The starting design was an 80-residue minibinder that laid two helices and their connecting loop against a mostly helical face of rubrerythrin from the PVC group. All structures and binding outcomes here were computed, not measured.

Target sequence: MATNHDMINELRKSYAMELETVENYLANSIDLDGVRAEEIKKALLRDIEEELGHARKLGNLIKVLEGRVPGSLDLARGQRYLQPPDDSTDLIAVIRGVIRAEEEAIDQYKKLIKMRDPVDLVTQDLILEITGEEQAHRRQFIGFLYEYERGEAKRLTAAAA

Starting binder: GILERFRRVMRRLLAFIAEAGAAANDERASGEARRSSAKNRQFFKEYYRKTKAAYSKYKAELGLEPDDETEEERRVLRAP

Modelled complex:
């Protein structure tokens, strides 16, 4: 089993990841253009509130374990796939970036779950709650992807005729 | 209490297993996405087994009888 020090380090990474996600969801919710982007922008704005909630819960758990919550200068950055695309109308790039970010979040939370003994029910319960919300967000954006790809396929087929 | 928290964790894990199973079988998804979902399903199934073992051990220490397998467990864990 991992030490509290190791757990605190991974929780700090998760905390940073959630806050970076908030920043990039906000950026994309503003930067996207086009009438087709409106539902994506609404979903991003709703998800920001949940991601902030995740950060708060993770930060509180760091404190419970007697760790130190990182300030902004200590927050790791790594979400290259979630940066606003150069083409502000490329909503599919944004959708794919969100799906990748949710998959990375789920992988990180699987790591946290594996680090704790099953009898640490408080940590398990919290992390599984957060993981469930990430899976729901991922599933929602996969649904968006299916619709937009189908529309693109129909457009390409019509153009080729 | 502790028993109810075990049960809540197990219910959460069953929901994850079901969702990952549905995603692993979604023909609209890429092969890579389906394989990723299948890995998630196996991860949560393994963790479910560990959690249930801990729950059963804790109940035995309290002198309580094992729970019967629930309808949800049967449905979710035995799904193709």
């Amino acid at each position: 089993m991992a030490t509290n020090h190791d757990m605190i380090n991974e929780l700090r990474k998760s905390y940073a990841m959630e806050l970076e996600t908030v920043e990039n969801y906000l950026a994309n919710s503003i930067d996207l253009d086009g009438v087709r982007a409106e539902e994506i922008k609404k979903a991003l704005l709703r998800d920001i509130e949940e991601e902030l909630g995740h950060a708060r819960k993770l930060g509180n758990l760091i404190k419970v374990l007697e760790g130190r919550v990182p300030g902004s200068l200590d927050l790791a950055r790594g979400q290259r796939y979630l940066q606003p695309p150069d083409d502000s109308t490329d909503l599919i790039a944004v959708i794919r970036g969100v799906i990748r970010a949710e998959e990375e979040a789920i992988d990180q939370y699987k790591k946290l779950i594996k680090m704790r003994d099953p009898v640490d029910l408080v940590t398990q319960d919290l992390i599984l709650e957060i993981t469930g919300e990430e899976q729901a967000h991922r599933r929602q954006f996969i649904g968006f992807l299916y619709e937009y790809e189908r529309g693109e396929a129909k457009r390409l087929t019509a153009a080729a005729a | 209490g502790i028993l109810e928290r075990f049960r809540r964790v197990m219910r959460r894990l069953l929901a994850f297993i079901a969702e990952a199973g549905a995603a692993a079988n979604d023909e609209r998804a890429s092969g890579e996405a389906r394989r990723s979902s299948a890995k998630n399903r196996q991860f949560f199934k393994e963790y479910y087994r560990k959690t249930k073992a801990a729950y059963s051990k804790y109940k035995a220490e309290l002198g309580l009888e094992p729970d019967d397998e629930t309808e949800e467990e049967r449905r979710v864990l035995r799904a193709p």

On binder helix 1, R5, R8 and R12 formed salt bridges with target D125, while F6, V9, L13 and F16 covered a strip from target L121 to Q135. The loop reached target Y146. On helix 2, N40 and F43 met target K110, and Y47 hydrogen-bonded to target Q124 and the I113 backbone. Throughout, residues numbered above 80 are the target's, and the rest are the binder's. Each mutant was made from the best design so far, the reference.

The binder with R to V at position 5, L to D at position 13 and N to W at position 40 was predicted to underperform the reference badly. It could not be placed reliably on the target. Losing the D125 salt bridge, putting a charge against L128 and replacing the K110 hydrogen bond with a bulky ring could each have contributed.

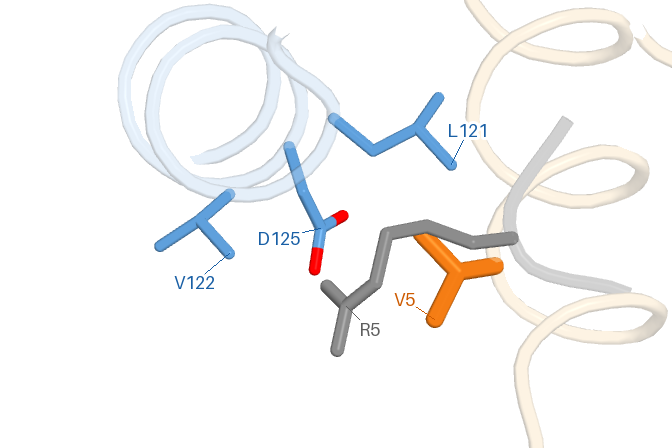
R to V at position 5 beside target L121, V122 and D125, with the old side chain gray, the new one orange and target residues blue. In every panel, a dashed line is a polar contact in that particular model; a bond that most other predictions lack is treated as absent in the text.

The mutant with I to M at position 2, R to Y at position 12 and E to W at position 19 was expected to bind less tightly than the reference. M2 settled against L121 and W19 reached G132, but Y12 lacked arginine's salt bridge to D125, and F16 came off Q135. The added packing apparently did not cover those losses.

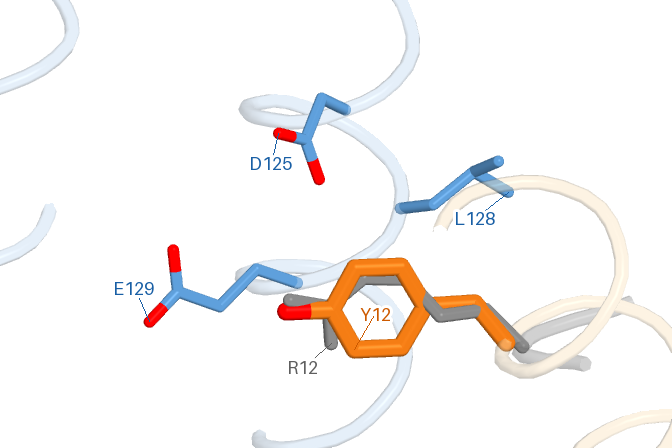
R to Y at position 12, with target D125, L128 and E129.

What F to I at position 6, V to I at position 9 and F to Q at position 44 did to predicted binding was reduce it sharply. No dependable pose emerged. F6 had rested on L121, V9 on Q124 and D125, and F44 had only grazed the target, so the old contacts did not single out a cause.

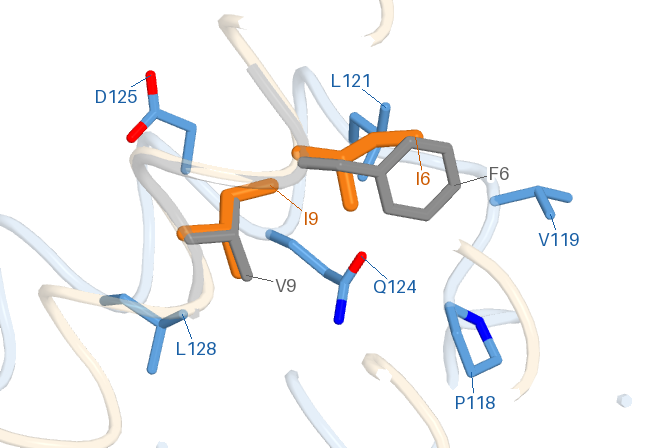
V to I at position 9 and F to I at position 6, laid onto the earlier pose near target L121, Q124 and D125.

The binder with V to Y at position 9 and F to Y at position 43 fell far short of the reference in predicted binding, and its placement was uncertain. Tyrosine may have been too large for valine's spot against Q124 and D125, though the added hydroxyl near K110 could not be ruled out.

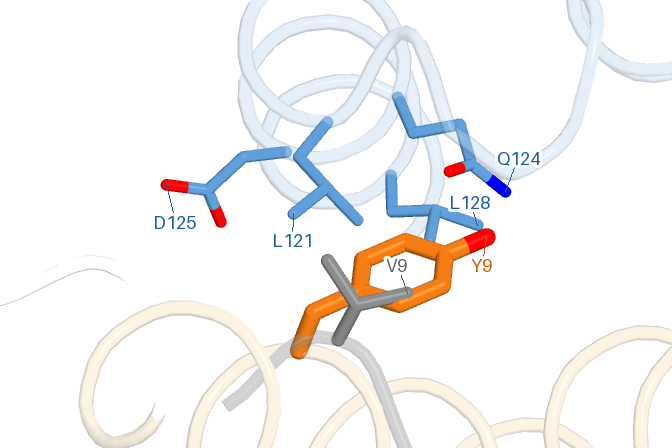
V to Y at position 9, laid onto the earlier pose among target L121, Q124, D125 and L128.

The mutant with F to N at position 6 was expected to bind about as well as the reference. Asparagine only brushed L121, where the ring had packed, but binder I2 picked up contact there. The ring seemed dispensable.

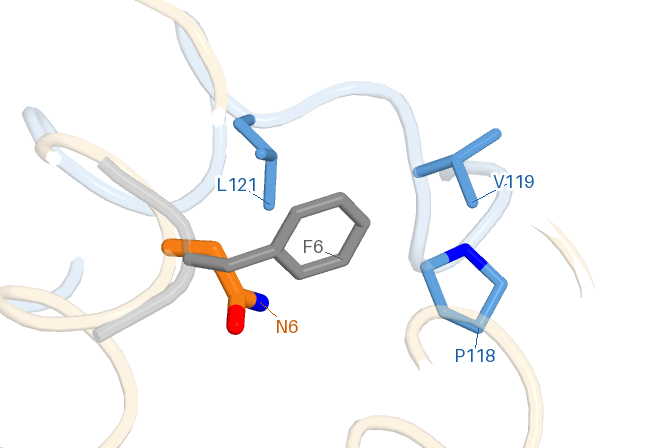
F to N at position 6, near target P118, V119 and L121.

What F to L at position 6, R to Y at position 8 and F to V at position 43 did to modelled binding was cut it severely, leaving no trustworthy pose. Since position 6 had tolerated asparagine, the likelier causes were removal of the R8 salt bridge to D125 or of the F43 ring against K110.

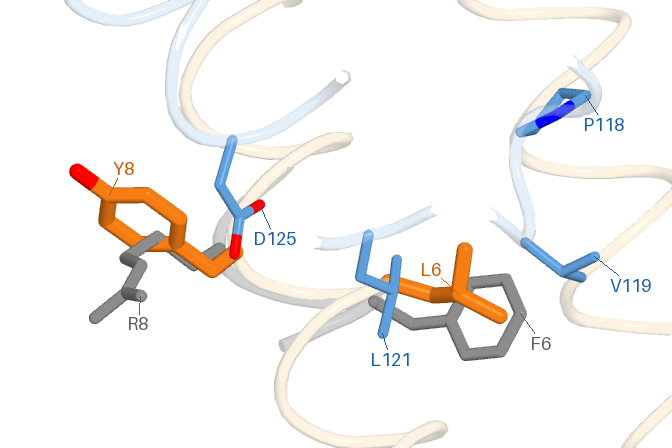
F to L at position 6 and R to Y at position 8, with target L121 and D125.

The binder with R to K at position 5, Y to V at position 47 and S to N at position 56 was predicted to outbind the reference by a wide margin. K5 kept arginine's contacts with L121 and D125, and position 56 had no lasting contact either way. V47 still touched I113 but gave up tyrosine's hydrogen bonds. Farther along, E19 gained a salt bridge to R139, and S37 and the A33 backbone hydrogen-bonded to R138. The smaller residue at 47 may have let the helices seat better, but no mutant isolated it. All three mutations went into the new reference.

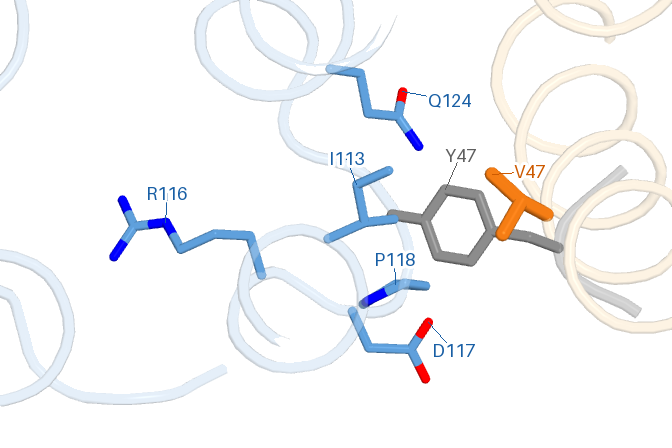
Y to V at position 47, with target I113, D117 and Q124.

The mutant with V to L at position 9, E to L at position 19 and S to A at position 36 was expected to bind far less tightly than this reference. L9 kept Q124 but traded L121 and D125 for L128, L19 could not pair with R139, and A36 lost serine's faint touch on R138. The K5 salt bridge and the A33 hydrogen bond also went. Crowding at 9 and the missing charge at 19 were both plausible causes.

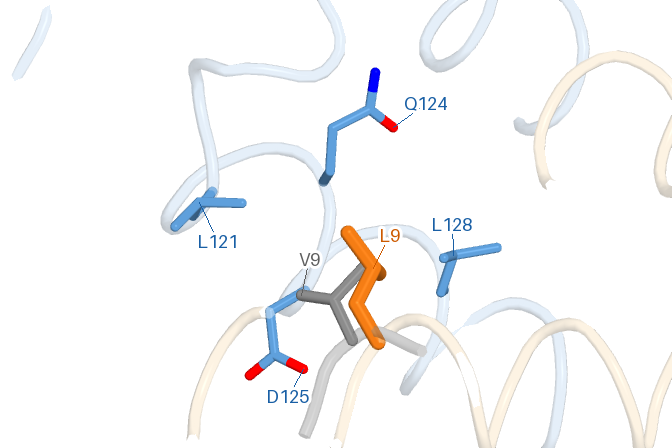
V to L at position 9, among target L121, Q124, D125 and L128.

What R to Y at position 12 did on its own was greatly reduce predicted binding. Tyrosine still lay against L128 and E129, but the D125 salt bridge disappeared, along with the distant links to R138 and R139. Arginine offers both a long stem for packing and a charged tip, and the tip probably helped hold the whole binder in register.

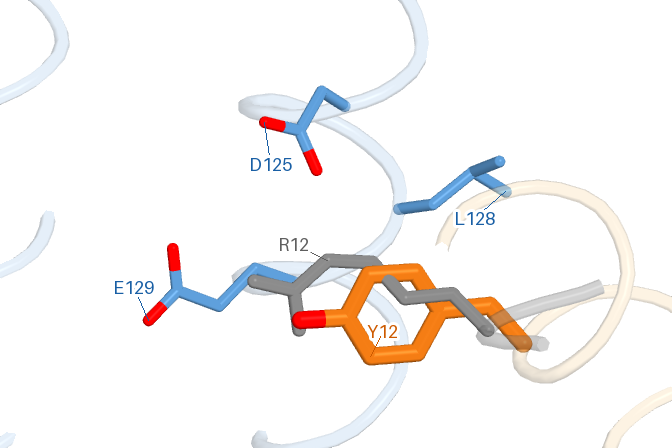
R to Y at position 12, beside target D125, L128 and E129.

The binder with R to W at position 28 was predicted to outbind the reference, and it took over that role. The loop arginine had touched Y146 while sitting near the positive R139. Tryptophan removed that repulsion and spread across I142, G143 and Y146, which apparently outweighed losing the K5 and E19 salt bridges.

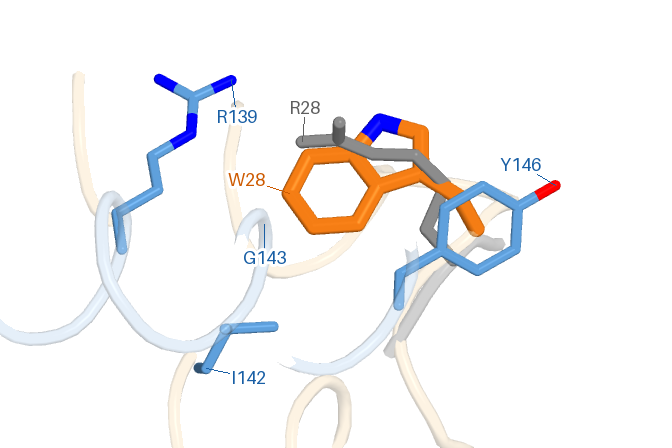
R to W at position 28, with target R139, I142, G143 and Y146.

The mutant with W to R at position 28 and S to T at position 36 was expected to bind much less tightly than the reference. Arginine gave up I142 and G143 and again sat near R139, while T36 lost serine's light contact with E103 and R138. The F16 backbone hydrogen bond to Q135 vanished too. The reversal at 28 likely explained part of the drop.

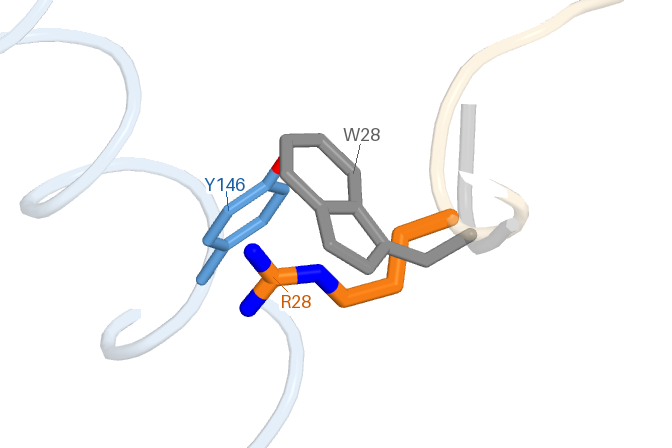
W to R at position 28 near target Y146, with the old binder laid onto the new pose.

What A to R at position 22 and K to E at position 50 did to computed binding was lower it steeply. Neither new side chain held on to the target. K50 had formed a salt bridge with D117 despite the nearby K114, and glutamate lost that bridge without pairing with K114 instead. A22 had just skimmed R139, so arginine there may have been repelled as well.

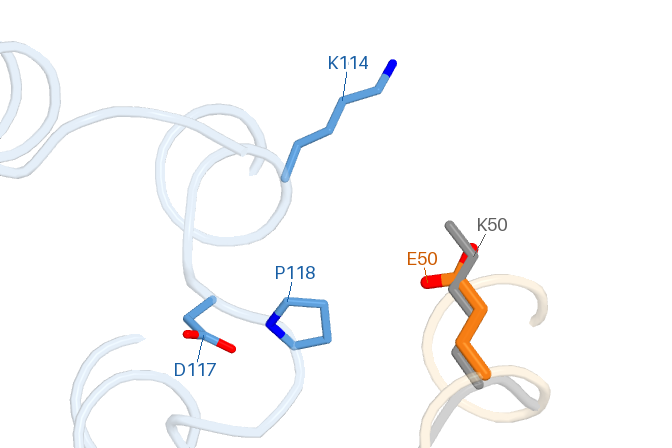
K to E at position 50, near target K114, D117 and P118.

The binder with A to S at position 20, W to R at position 28 and S to T at position 36 was predicted to underperform the reference. S20 gained a hydrogen bond to Q135 and T36 leaned on E103, but the loop lost its packing on I142 and G143 and the salt bridge from D26 to R139. The drop was smaller than with the latter two mutations alone, suggesting that serine offset some of it.

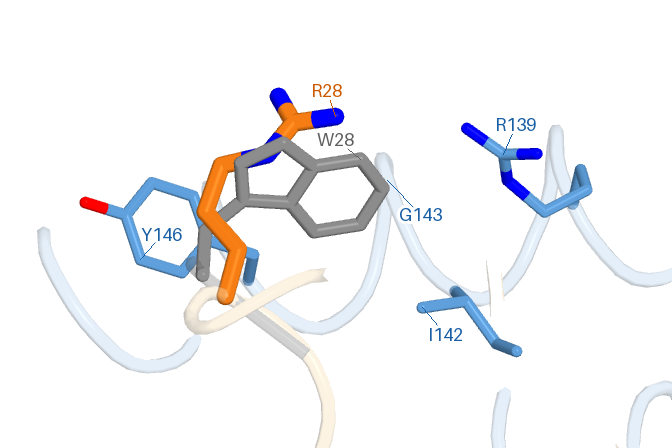
W to R at position 28, with target R139, I142, G143 and Y146.

The mutant with A to G at position 23 was expected to bind less tightly than the reference. Alanine's methyl group had rested against R139, and glycine left nothing to make that contact. Glycine also tends to destabilize helices, which may have added to the cost.

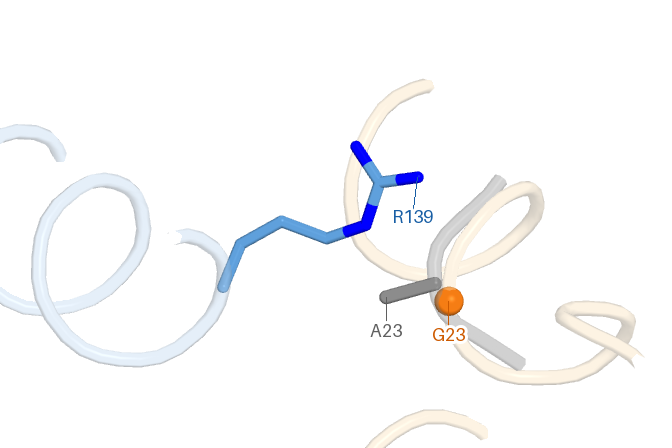
A to G at position 23, beside target R139.

What F to I at position 16 and W to R at position 28 did to predicted binding was improve it, making this the reference. I16 kept T131 and Q135 and exchanged G132 for L128, a good aliphatic partner. E19 regained its R139 salt bridge, and F44 left I113 and picked up T131. R28 was back on Y146 near R139, an arrangement that had been less favorable than tryptophan's. This design differed only at position 16 from the one that W28 had beaten, so the gain pointed to isoleucine, perhaps because it fitted more closely than the ring.

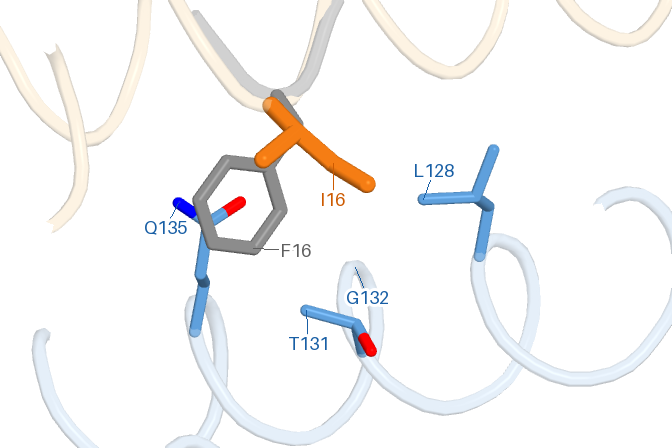
F to I at position 16, with target L128, T131, G132 and Q135.

The binder with A to K at position 33 and N to D at position 40 roughly matched the reference in predicted binding and was not kept. K33 touched I99 and paired with E103, replacing the backbone hydrogen bond to R138. D40 formed a salt bridge with K110 but sat near the negative D107. With the D26 and S37 links to R139 and R138 also gone, gains and losses seemed to cancel.

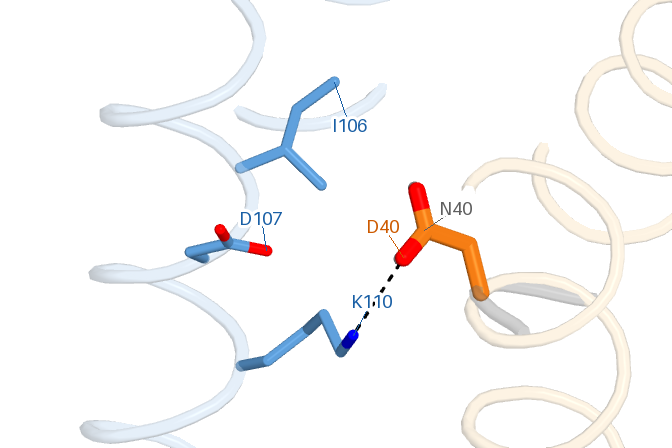
N to D at position 40, near target I106, D107 and K110.

The mutant with F to A at position 6 was expected to bind about as well as the reference, which stayed in place. Even alanine reached L121, again suggesting that this spot did not need a large side chain.

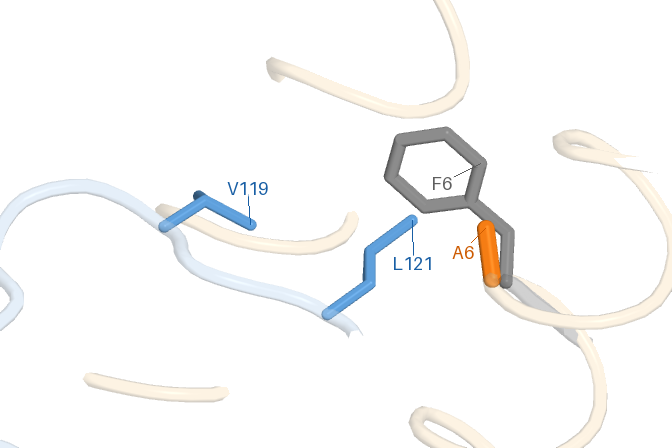
F to A at position 6, with target V119 and L121.

The best design overall carried R to K at position 5, F to I at position 16, Y to V at position 47 and S to N at position 56. It was predicted to bind far better than the start, with a confidently modelled interface.

Final binder: GILEKFRRVMRRLLAIIAEAGAAANDERASGEARRSSAKNRQFFKEVYRKTKAAYNKYKAELGLEPDDETEEERRVLRAP

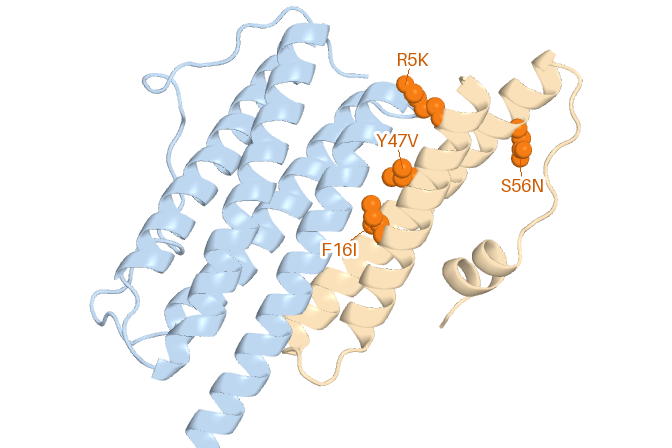
The whole final complex, with the target pale blue, the binder pale orange and side chains that differ from the start as orange spheres.

Taken together, the predictions favored positive residues on binder helix 1 facing target D125, with the clearest evidence for R12, and aliphatic side chains at 9, 13 and 16 along the strip from target L121 to Q135. Position 6 tolerated smaller residues. Around target R139, the best design had acidic E19 and D26, and alanine was preferred to glycine at 23. Tryptophan at 28 helped on the I142 to Y146 patch, though it was never combined with I16. On helix 2, the favored arrangement had A33 and S37 hydrogen-bonding to target R138, N40, F43 and F44 around K110, a compact V47 on I113, and positive K50 at D117.

The predictions argued most directly against tyrosine at 12 and glycine at 23. Enlarging V9, removing the charge at 8 or 19, putting an acid at 13 and reversing the charge at 50 also looked worth avoiding, although each was tested only alongside other mutations.